# Refining a nanobody against a DUF1885 family protein

The target is a DUF1885 family protein from Priestia koreensis.

Target sequence: MDVEHISYIHLTSTSTQKSITFEELKTWLTYYENLLTKTGQQLNWEYEQTGFPYKVMETESSLYLKGTLPQYYSILLDITVTDETAAIKIALPSKATHGDKGKANELAKFLAKKLKGQLQLFNGRIMSF

Starting nanobody, numbered sequentially rather than by an antibody scheme: QVQLVESGGGLVQAGGSLRLSCAASGSISGILAMGWYRQAPGKQRELVATIYYNGSTKYADSVKGRFTISRDNAKNTVYLQMNSLKPEDTAVYYCRHVLSKGGSLEKYWGQGTQVTVSS

This is the structural model for those sequences.
Amino acid sequence: MDVEHISYIHLTSTSTQKSITFEELKTWLTYYENLLTKTGQQLNWEYEQTGFPYKVMETESSLYLKGTLPQYYSILLDITVTDETAAIKIALPSKATHGDKGKANELAKFLAKKLKGQLQLFNGRIMSF
Amino acid sequence: QVQLVESGGGLVQAGGSLRLSCAASGSISGILAMGWYRQAPGKQRELVATIYYNGSTKYADSVKGRFTISRDNAKNTVYLQMNSLKPEDTAVYYCRHVLSKGGSLEKYWGQGTQVTVSS
């Protein structure tokens, strides 16, 4: 199967919350989208060069970001649980571009900072917030 | 509060089938996972099968191909279809739900139902 690139935001005892619902995650994504749209407008960026070149998509069982420009394909999001912890999983599908990876890293850092989560970056490094 | 009620256990001959059900009631929004664990005498409780909020599943190696987890979201019920039962499947089976409630990760267990597989 194709190589997968996965990042996690682990929700720990020091995080703002120990778990997250599908709806809460969707709310954070909408908030992030709005934030980057406003930032792009203030900096007079062209729409094709916005900081969030995706549309938030929801299916019956998943949430993903669908690219709106040729350089961006898709970013997948999921909520995982173990016996003790919950995490947000950010995954790059096999057709993901370098642009997708860059935007996914930015999103992962944003979520980890806001939730005070433990970020496992795509390169395996761990950052705590 | 969440309450889990299991049913469907019993005595069955090797090679037979049983279907376990677990109905959830109470404040059940925010479900992240529903699953089944089992505990045989003298052994630690072990995962049998889990179905996650997105529909994906995970099975213990010992039951793959024989057991199937499923759910009915309208009835807040999770099922375990157990086929080709073996004496080694004899255990108390526990339903577990994992919910995100108010930012907390909450785990709820059923009372357990006995499954006995005779040879």
């Amino acid at each position: 199967m194709d190589v997968e690139h996965i990042s996690y935001i682990h929700l720990t005892s020091t995080s703002t919350q120990k778990s997250i619902t599908f709806e809460e995650l969707k709310t954070w994504l909408t908030y992030y989208e709005n934030l980057l749209t406003k930032t792009g407008q203030q900096l007079n960026w062209e729409y094709e060069q916005t900081g969030f070149p995706y549309k938030v998509m929801e299916t019956e069982s998943s949430l993903y970001l669908k690219g709106t420009l040729p350089q961006y394909y898709s970013i997948l999001l999921d909520i995982t649980v173990t016996d003790e912890t919950a995490a947000i999983k950010i995954a790059l599908p096999s057709k993901a571009t370098h642009g997708d990876k860059g935007k996914a890293n930015e999103l992962a850092k944003f979520l980890a900072k806001k939730l005070k989560g433990q970020l496992q970056l795509f390169n395996g490094r761990i950052m705590s917030f | 509060q969440v309450q889990l009620v299991e049913s469907g256990g019993g005595l069955v001959q090797a090679g037979g089938s049983l279907r376990l059900s677990c109905a959830a009631s109470g404040s059940i929004s925010g479900i992240l996972a529903m699953g089944w664990y089992r505990q045989a005498p003298g052994k630690q409780r072990e995962l049998v099968a889990t179905i996650y909020y997105n529909g994906s599943t995970k099975y213990a190696d010992s039951v793959k191909g024989r057991f199937t987890i499923s759910r009915d979201n309208a009835k807040n019920t999770v099922y375990l279809q157990m086929n080709s039962l073996k004496p080694e499947d004899t255990a108390v089976y526990y339903c577990r739900h994992v919910l995100s409630k108010g930012g907390s990760l909450e785990k709820y267990w059923g009372q357990g139902t006995q499954v006995t597989v005779s040879s």

All structures and outcomes here are computed rather than measured, with each design scored at its predicted interface.

## 1. S100Q

With S100Q in the nanobody's CDR3, predicted affinity falls sharply. Ser100 hydrogen-bonds to target Ser19 and to the backbone of target Ile20, whereas the glutamine variant has no reliable pose. Glutamine is also polar, but probably too long to make the same short-range bonds. The starting design remains the running best.

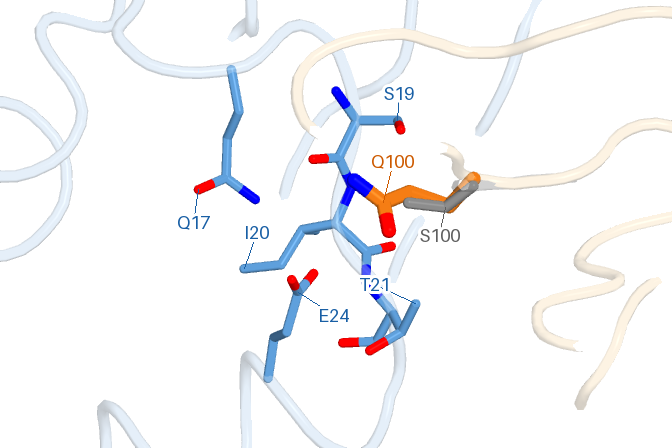
S100Q overlaid on the earlier pose near target Ser19, Ile20 and Thr21, with the old side chain gray, the new orange and the target blue. Each close-up shows one of several predicted models, with close polar atoms joined by dashes; some don't hold up in repeat predictions, and the text doesn't count them.

## 2. Y53W

The CDR2 change Y53W outperforms the starting design in silico. Tyr53 packs against target Phe22 and Ile79 and hydrogen-bonds to Asp78 and the Ile79 backbone. Tryptophan gives up those bonds, keeps Phe22 and reaches the target loop at Ser61 and Ser62.

Elsewhere, binder Leu32, Asn73 and Ser100 gain contacts with target Phe22, Glu60 and Thr21 respectively, while binder Gly103 loses one bond to Ser19. The broader ring and the extra contacts seem to outweigh the lost bonds. Y53W is carried forward.

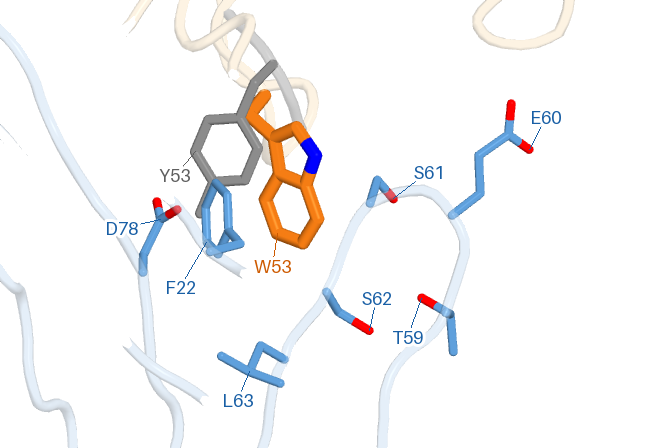
Y53W beside target Phe22, Ser61, Ser62 and Asp78.

## 3. G103S

G103S, in CDR3, is far inferior by the score. Gly103 makes backbone-to-backbone hydrogen bonds with target Lys18 and Ser19, and serine leaves the complex without a dependable model. This pairing may need glycine's unusual backbone angles or its lack of a side chain.

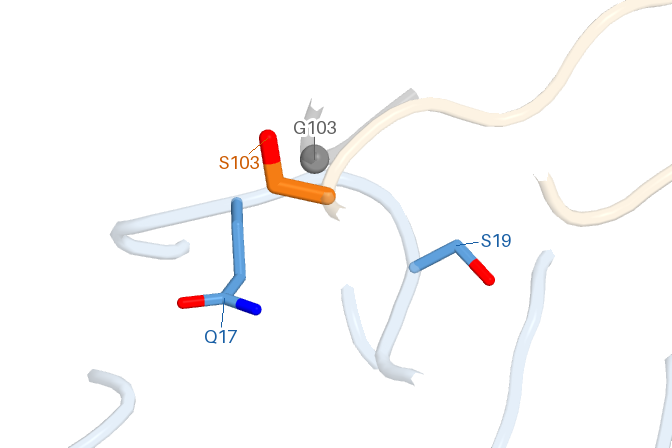
G103S near target Gln17 and Ser19.

## 4. A33S, W53Y, S104K, L105F

Combining A33S in CDR1, W53Y in CDR2, and S104K and L105F in CDR3 makes predicted affinity fall steeply. Where Ala33 only grazes target Val81, serine bonds to Asp83. Tyr53 recovers its hydrogen bonds but lacks tryptophan's packing. Lys104 keeps the backbone bond to target Ser19, and Phe105 extends leucine's contacts with Ser19 and Thr85 to Lys18 and the whole Asp83–Ala86 stretch.

However, the pose shifts: binder Leu32 loses target Phe22 and Ile79, and binder Asn54 loses its bond to Asp78. The new contacts apparently cannot make up for this, though no single change can be blamed.

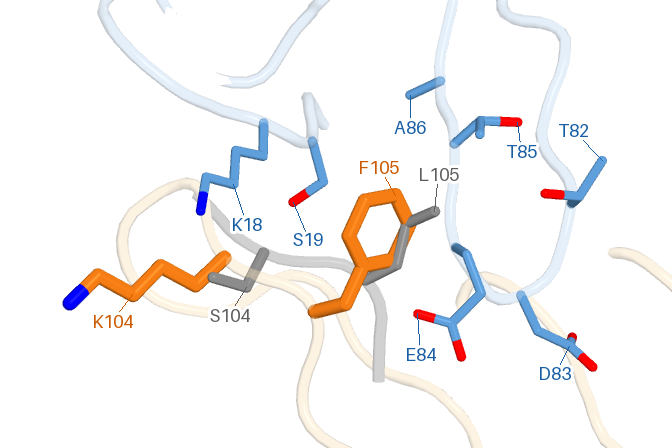
L105F and S104K near target Lys18, Ser19 and Asp83 to Ala86.

## 5. L32F, S100Y, G103E, K107R

A variant with L32F in CDR1 and S100Y, G103E and K107R in CDR3 underperforms heavily in silico. It has no convincing pose. In the running best, Leu32 rests on hydrophobic target residues Phe22, Ile79 and Val81, and Lys107 bonds to the target's Asp83 backbone. Enlarging Ser100 and Gly103 could be enough to explain the loss, so little is learned about the other two changes.

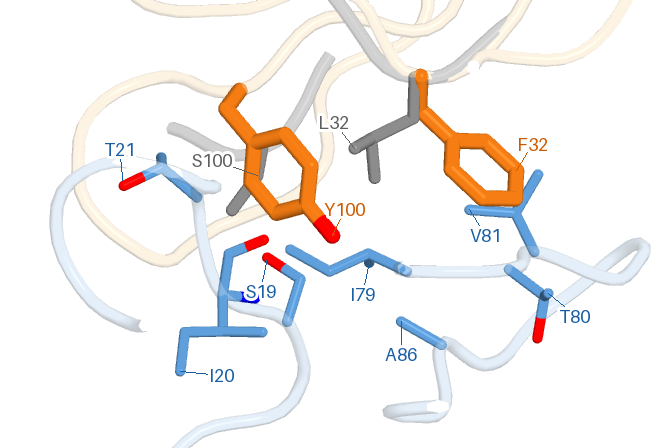
S100Y and L32F overlaid on the earlier pose near target Ser19, Ile20, Ile79 and Val81.

## 6. I31L, W53Y, V98I, S104N

Predicted affinity is about unchanged with I31L in CDR1, W53Y in CDR2, and V98I and S104N in CDR3. Position 31 makes no lasting contact either way, and Asn104 preserves the backbone bond to target Ser19. Ile98 reaches target Val81 and Asp83, which valine does not, and binder Leu105 gains Glu84.

Meanwhile, Tyr53 trades target Ser61 and Ser62 for Asp78 and Ile79, binder Leu32 loses Phe22, and binder Lys107 loses its Asp83 bond. Gains and losses may cancel, and the running best stays.

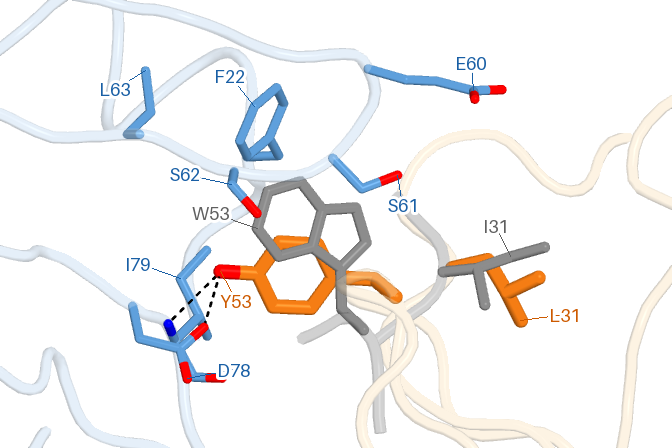
W53Y and I31L, shown with target Phe22, Ser61, Asp78 and Ile79.

## 7. V98I

On its own, V98I in CDR3 is superior to the running best by the score. Valine has no consistent target contact, but isoleucine, one carbon larger, packs against target Val81. Binder Leu105 also picks up Glu84. The added hydrophobic contact plausibly fills a small gap, and V98I joins Y53W in the running best.

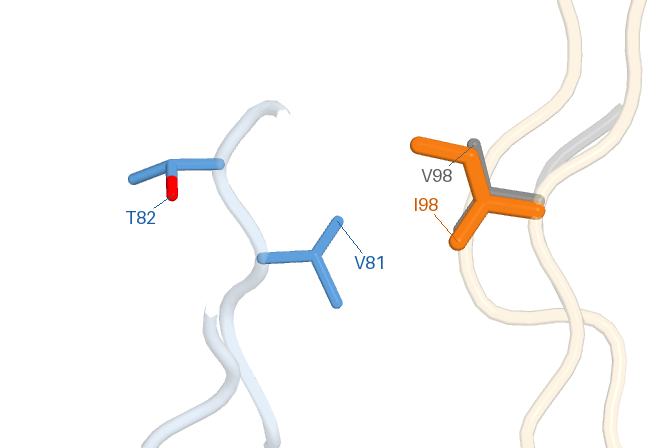
V98I beside target Val81 and Thr82.

## 8. W53H, K101Y, L105N, K107Y

W53H in CDR2, together with K101Y, L105N and K107Y in CDR3, underperforms by a wide margin in silico. No trustworthy pose emerges. Lys101 only brushes target Ser19, but the other changes remove the broad Trp53 ring, the leucine that packs on target Ser19, Val81 and Glu84–Ala86, and the Lys107 salt bridge to target Glu84. Any of these losses could matter.

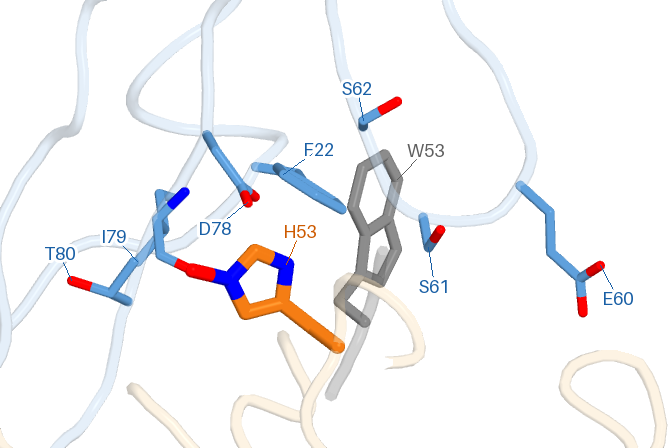
W53H near target Phe22, Ser61, Ser62 and Asp78.

## 9. S100D

Predicted affinity falls a long way with S100D in CDR3. Ser100 nestles against target Ser19, Ile20 and Thr21, and with aspartate the binder cannot be placed confidently. Though short, aspartate is bigger than serine, is charged and cannot donate a side-chain hydrogen bond, all of which may suit this spot poorly.

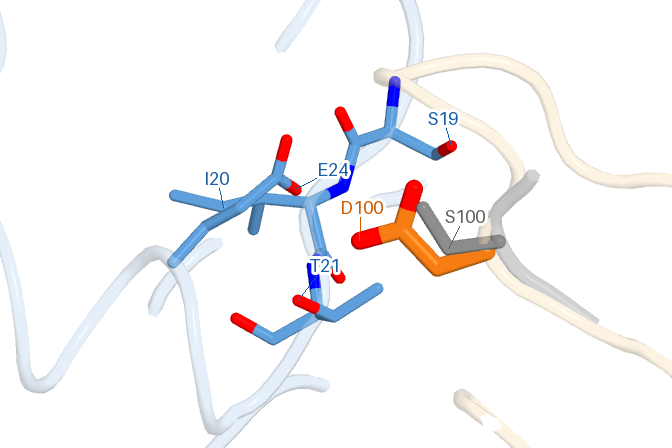
S100D overlaid on the earlier pose near target Ser19, Ile20, Thr21 and Glu24.

## 10. I31L, K101Q, S104E, E106V

With I31L in CDR1 and K101Q, S104E and E106V in CDR3, predicted affinity rises. The changed positions' own contacts do not explain why: 31 and 106 still make no stable contact, 101 still skims target Ser19, and 104 keeps its backbone bond to it.

The gains appear at target Asp83, where framework Tyr37 forms a hydrogen bond and binder Ile98 and Lys107 now pack. CDR3 may be settling differently, but no one change can take the credit. All four are carried forward.

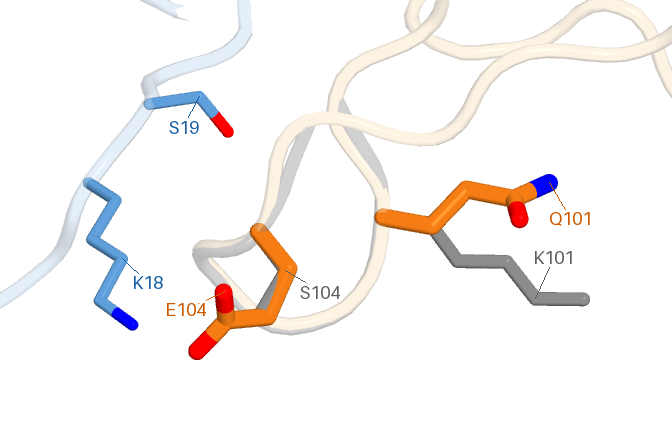
S104E and K101Q near target Lys18 and Ser19.

## 11. G30V

The CDR1 change G30V is markedly inferior by the score. Gly30 lightly touches target Thr21, and valine makes no persistent contact. So small a difference does not explain the result; perhaps branched valine distorts the loop leading to binder Leu32.

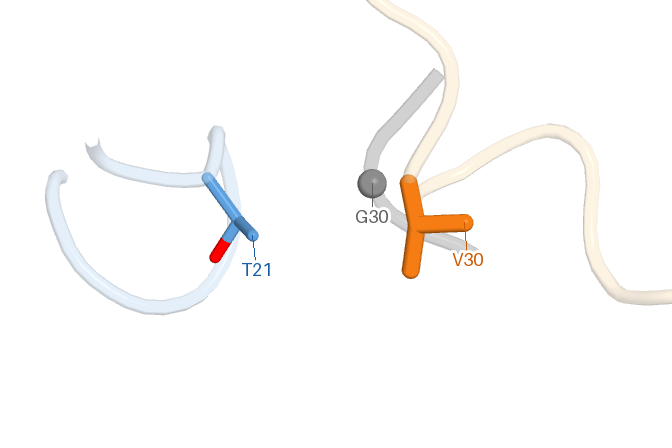
G30V near target Thr21.

## 12. S56N, I98L, E104R, L105F

S56N in CDR2, combined with I98L, E104R and L105F in CDR3, brings a large fall in predicted affinity. The variant's placement is uncertain. Beforehand, Ser56 has no regular contact, Ile98 packs on target Asp83, Glu104 bonds through its backbone to Ser19, and Leu105 lies against Ser19, Glu84 and Thr85. L105F also features in variant 4, which makes its bulk a suspect, but it is never tested alone.

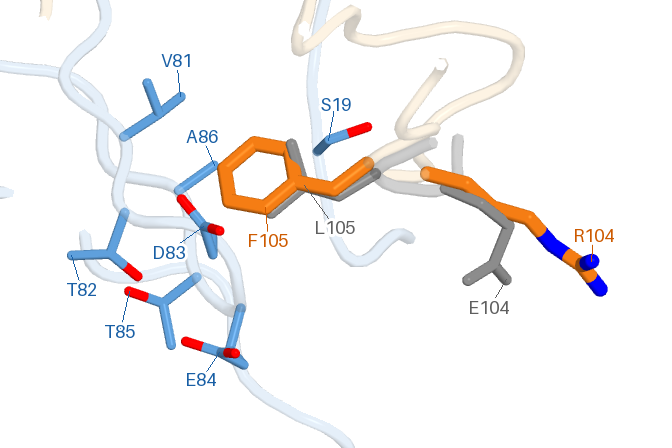
L105F and E104R overlaid on the earlier pose near target Ser19 and Val81 to Ala86.

## 13. Y52L

Y52L, in CDR2, underperforms the running best in silico. Tyr52 packs against target Val81, which leucine scarcely reaches, and a new contact between binder Trp53 and target Glu60 does not compensate. Hydrophobicity alone seems insufficient here without the ring's reach.

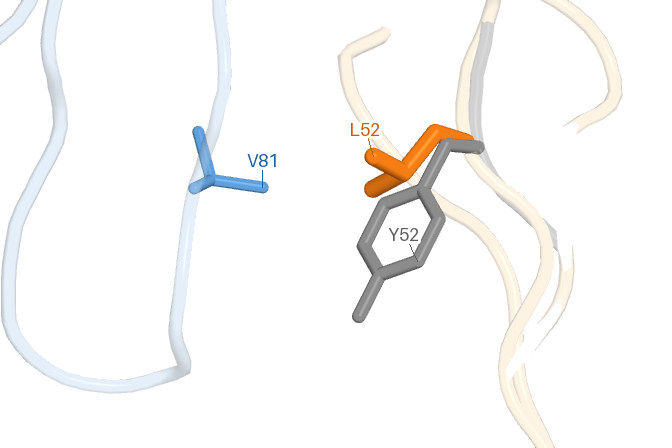
Y52L beside target Val81.

## 14. G103L

By the score, G103L in CDR3 is greatly inferior. Glycine's backbone pairing with target Lys18 and Ser19 gives way to an unreliable pose. Serine and leucine differ in size and polarity yet fare alike, suggesting that any side chain is a problem here.

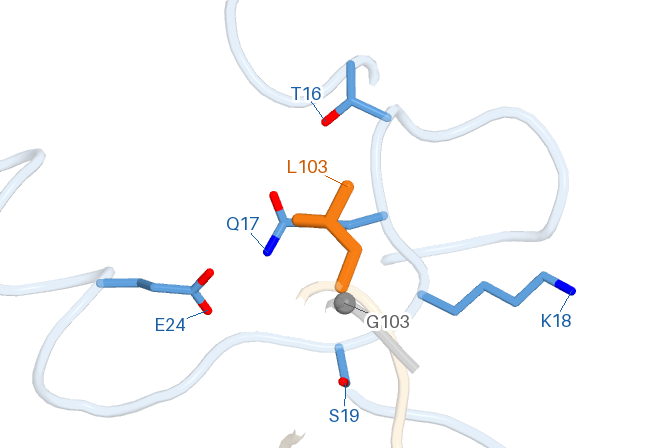
G103L overlaid on the earlier pose near target Gln17, Lys18 and Ser19.

## 15. S100I

S100I in CDR3 makes predicted affinity fall substantially. Isoleucine lacks the hydroxyl with which serine can bond to target Ser19 and Ile20, and no credible pose results. With polar, acidic and hydrophobic replacements all faring poorly, this position probably needs both small size and a hydroxyl.

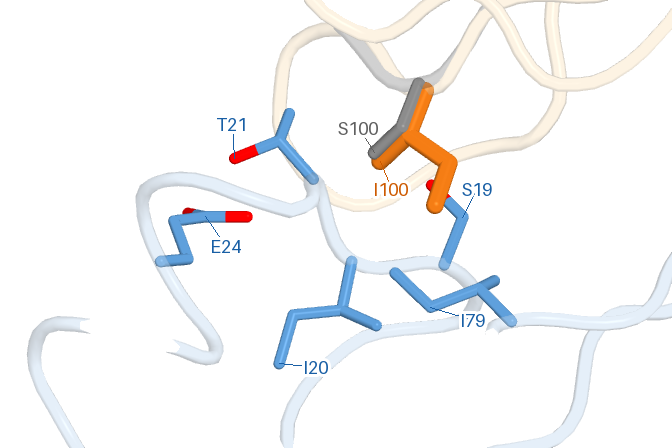
S100I overlaid on the earlier pose near target Ser19, Ile20 and Thr21.

## What the predictions favor

The overall best is variant 10, which carries I31L, Y53W, V98I, K101Q, S104E and E106V. It far outperforms the starting design in silico, and its interface is predicted with confidence.

Final sequence: QVQLVESGGGLVQAGGSLRLSCAASGSISGLLAMGWYRQAPGKQRELVATIYWNGSTKYADSVKGRFTISRDNAKNTVYLQMNSLKPEDTAVYYCRHILSQGGELVKYWGQGTQVTVSS

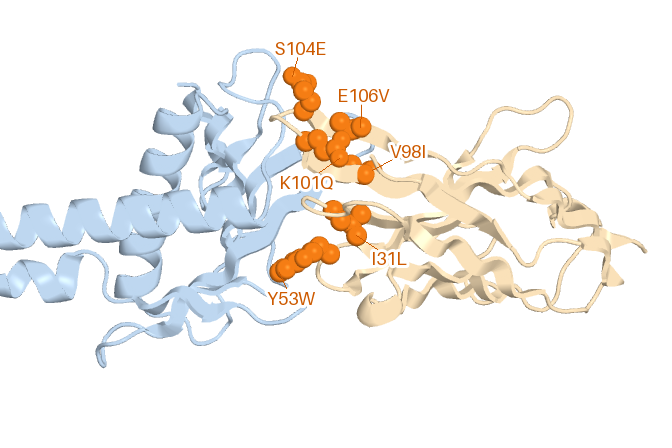
The final complex, with the target pale blue, the binder pale orange and side chains that differ from the start as orange spheres.

Against the target's Lys18–Thr21 loop, the predictions favor a close-fitting CDR3 with serine at 100 and glycine at 103. Binder position 104 bonds through its backbone and accepts serine, asparagine or glutamate.

Around target Phe22, Ile79 and Val81, they favor hydrophobic and aromatic packing from binder Leu32, Tyr52 and Trp53. The tryptophan also covers target Ser61 and Ser62, while binder Asn54 bonds to Asp78.

At the target's acidic Asp83–Glu84 loop, the best model uses salt bridges from binder Arg96 and Lys107, a hydrogen bond from Tyr37, and packing from Ile98 and Leu105. Of these, only Ile98 is tested alone, and it is favored over valine.

The predictions argue against larger residues at binder positions 100 and 103, valine at 30, leucine at 52 and, more tentatively, phenylalanine at 105.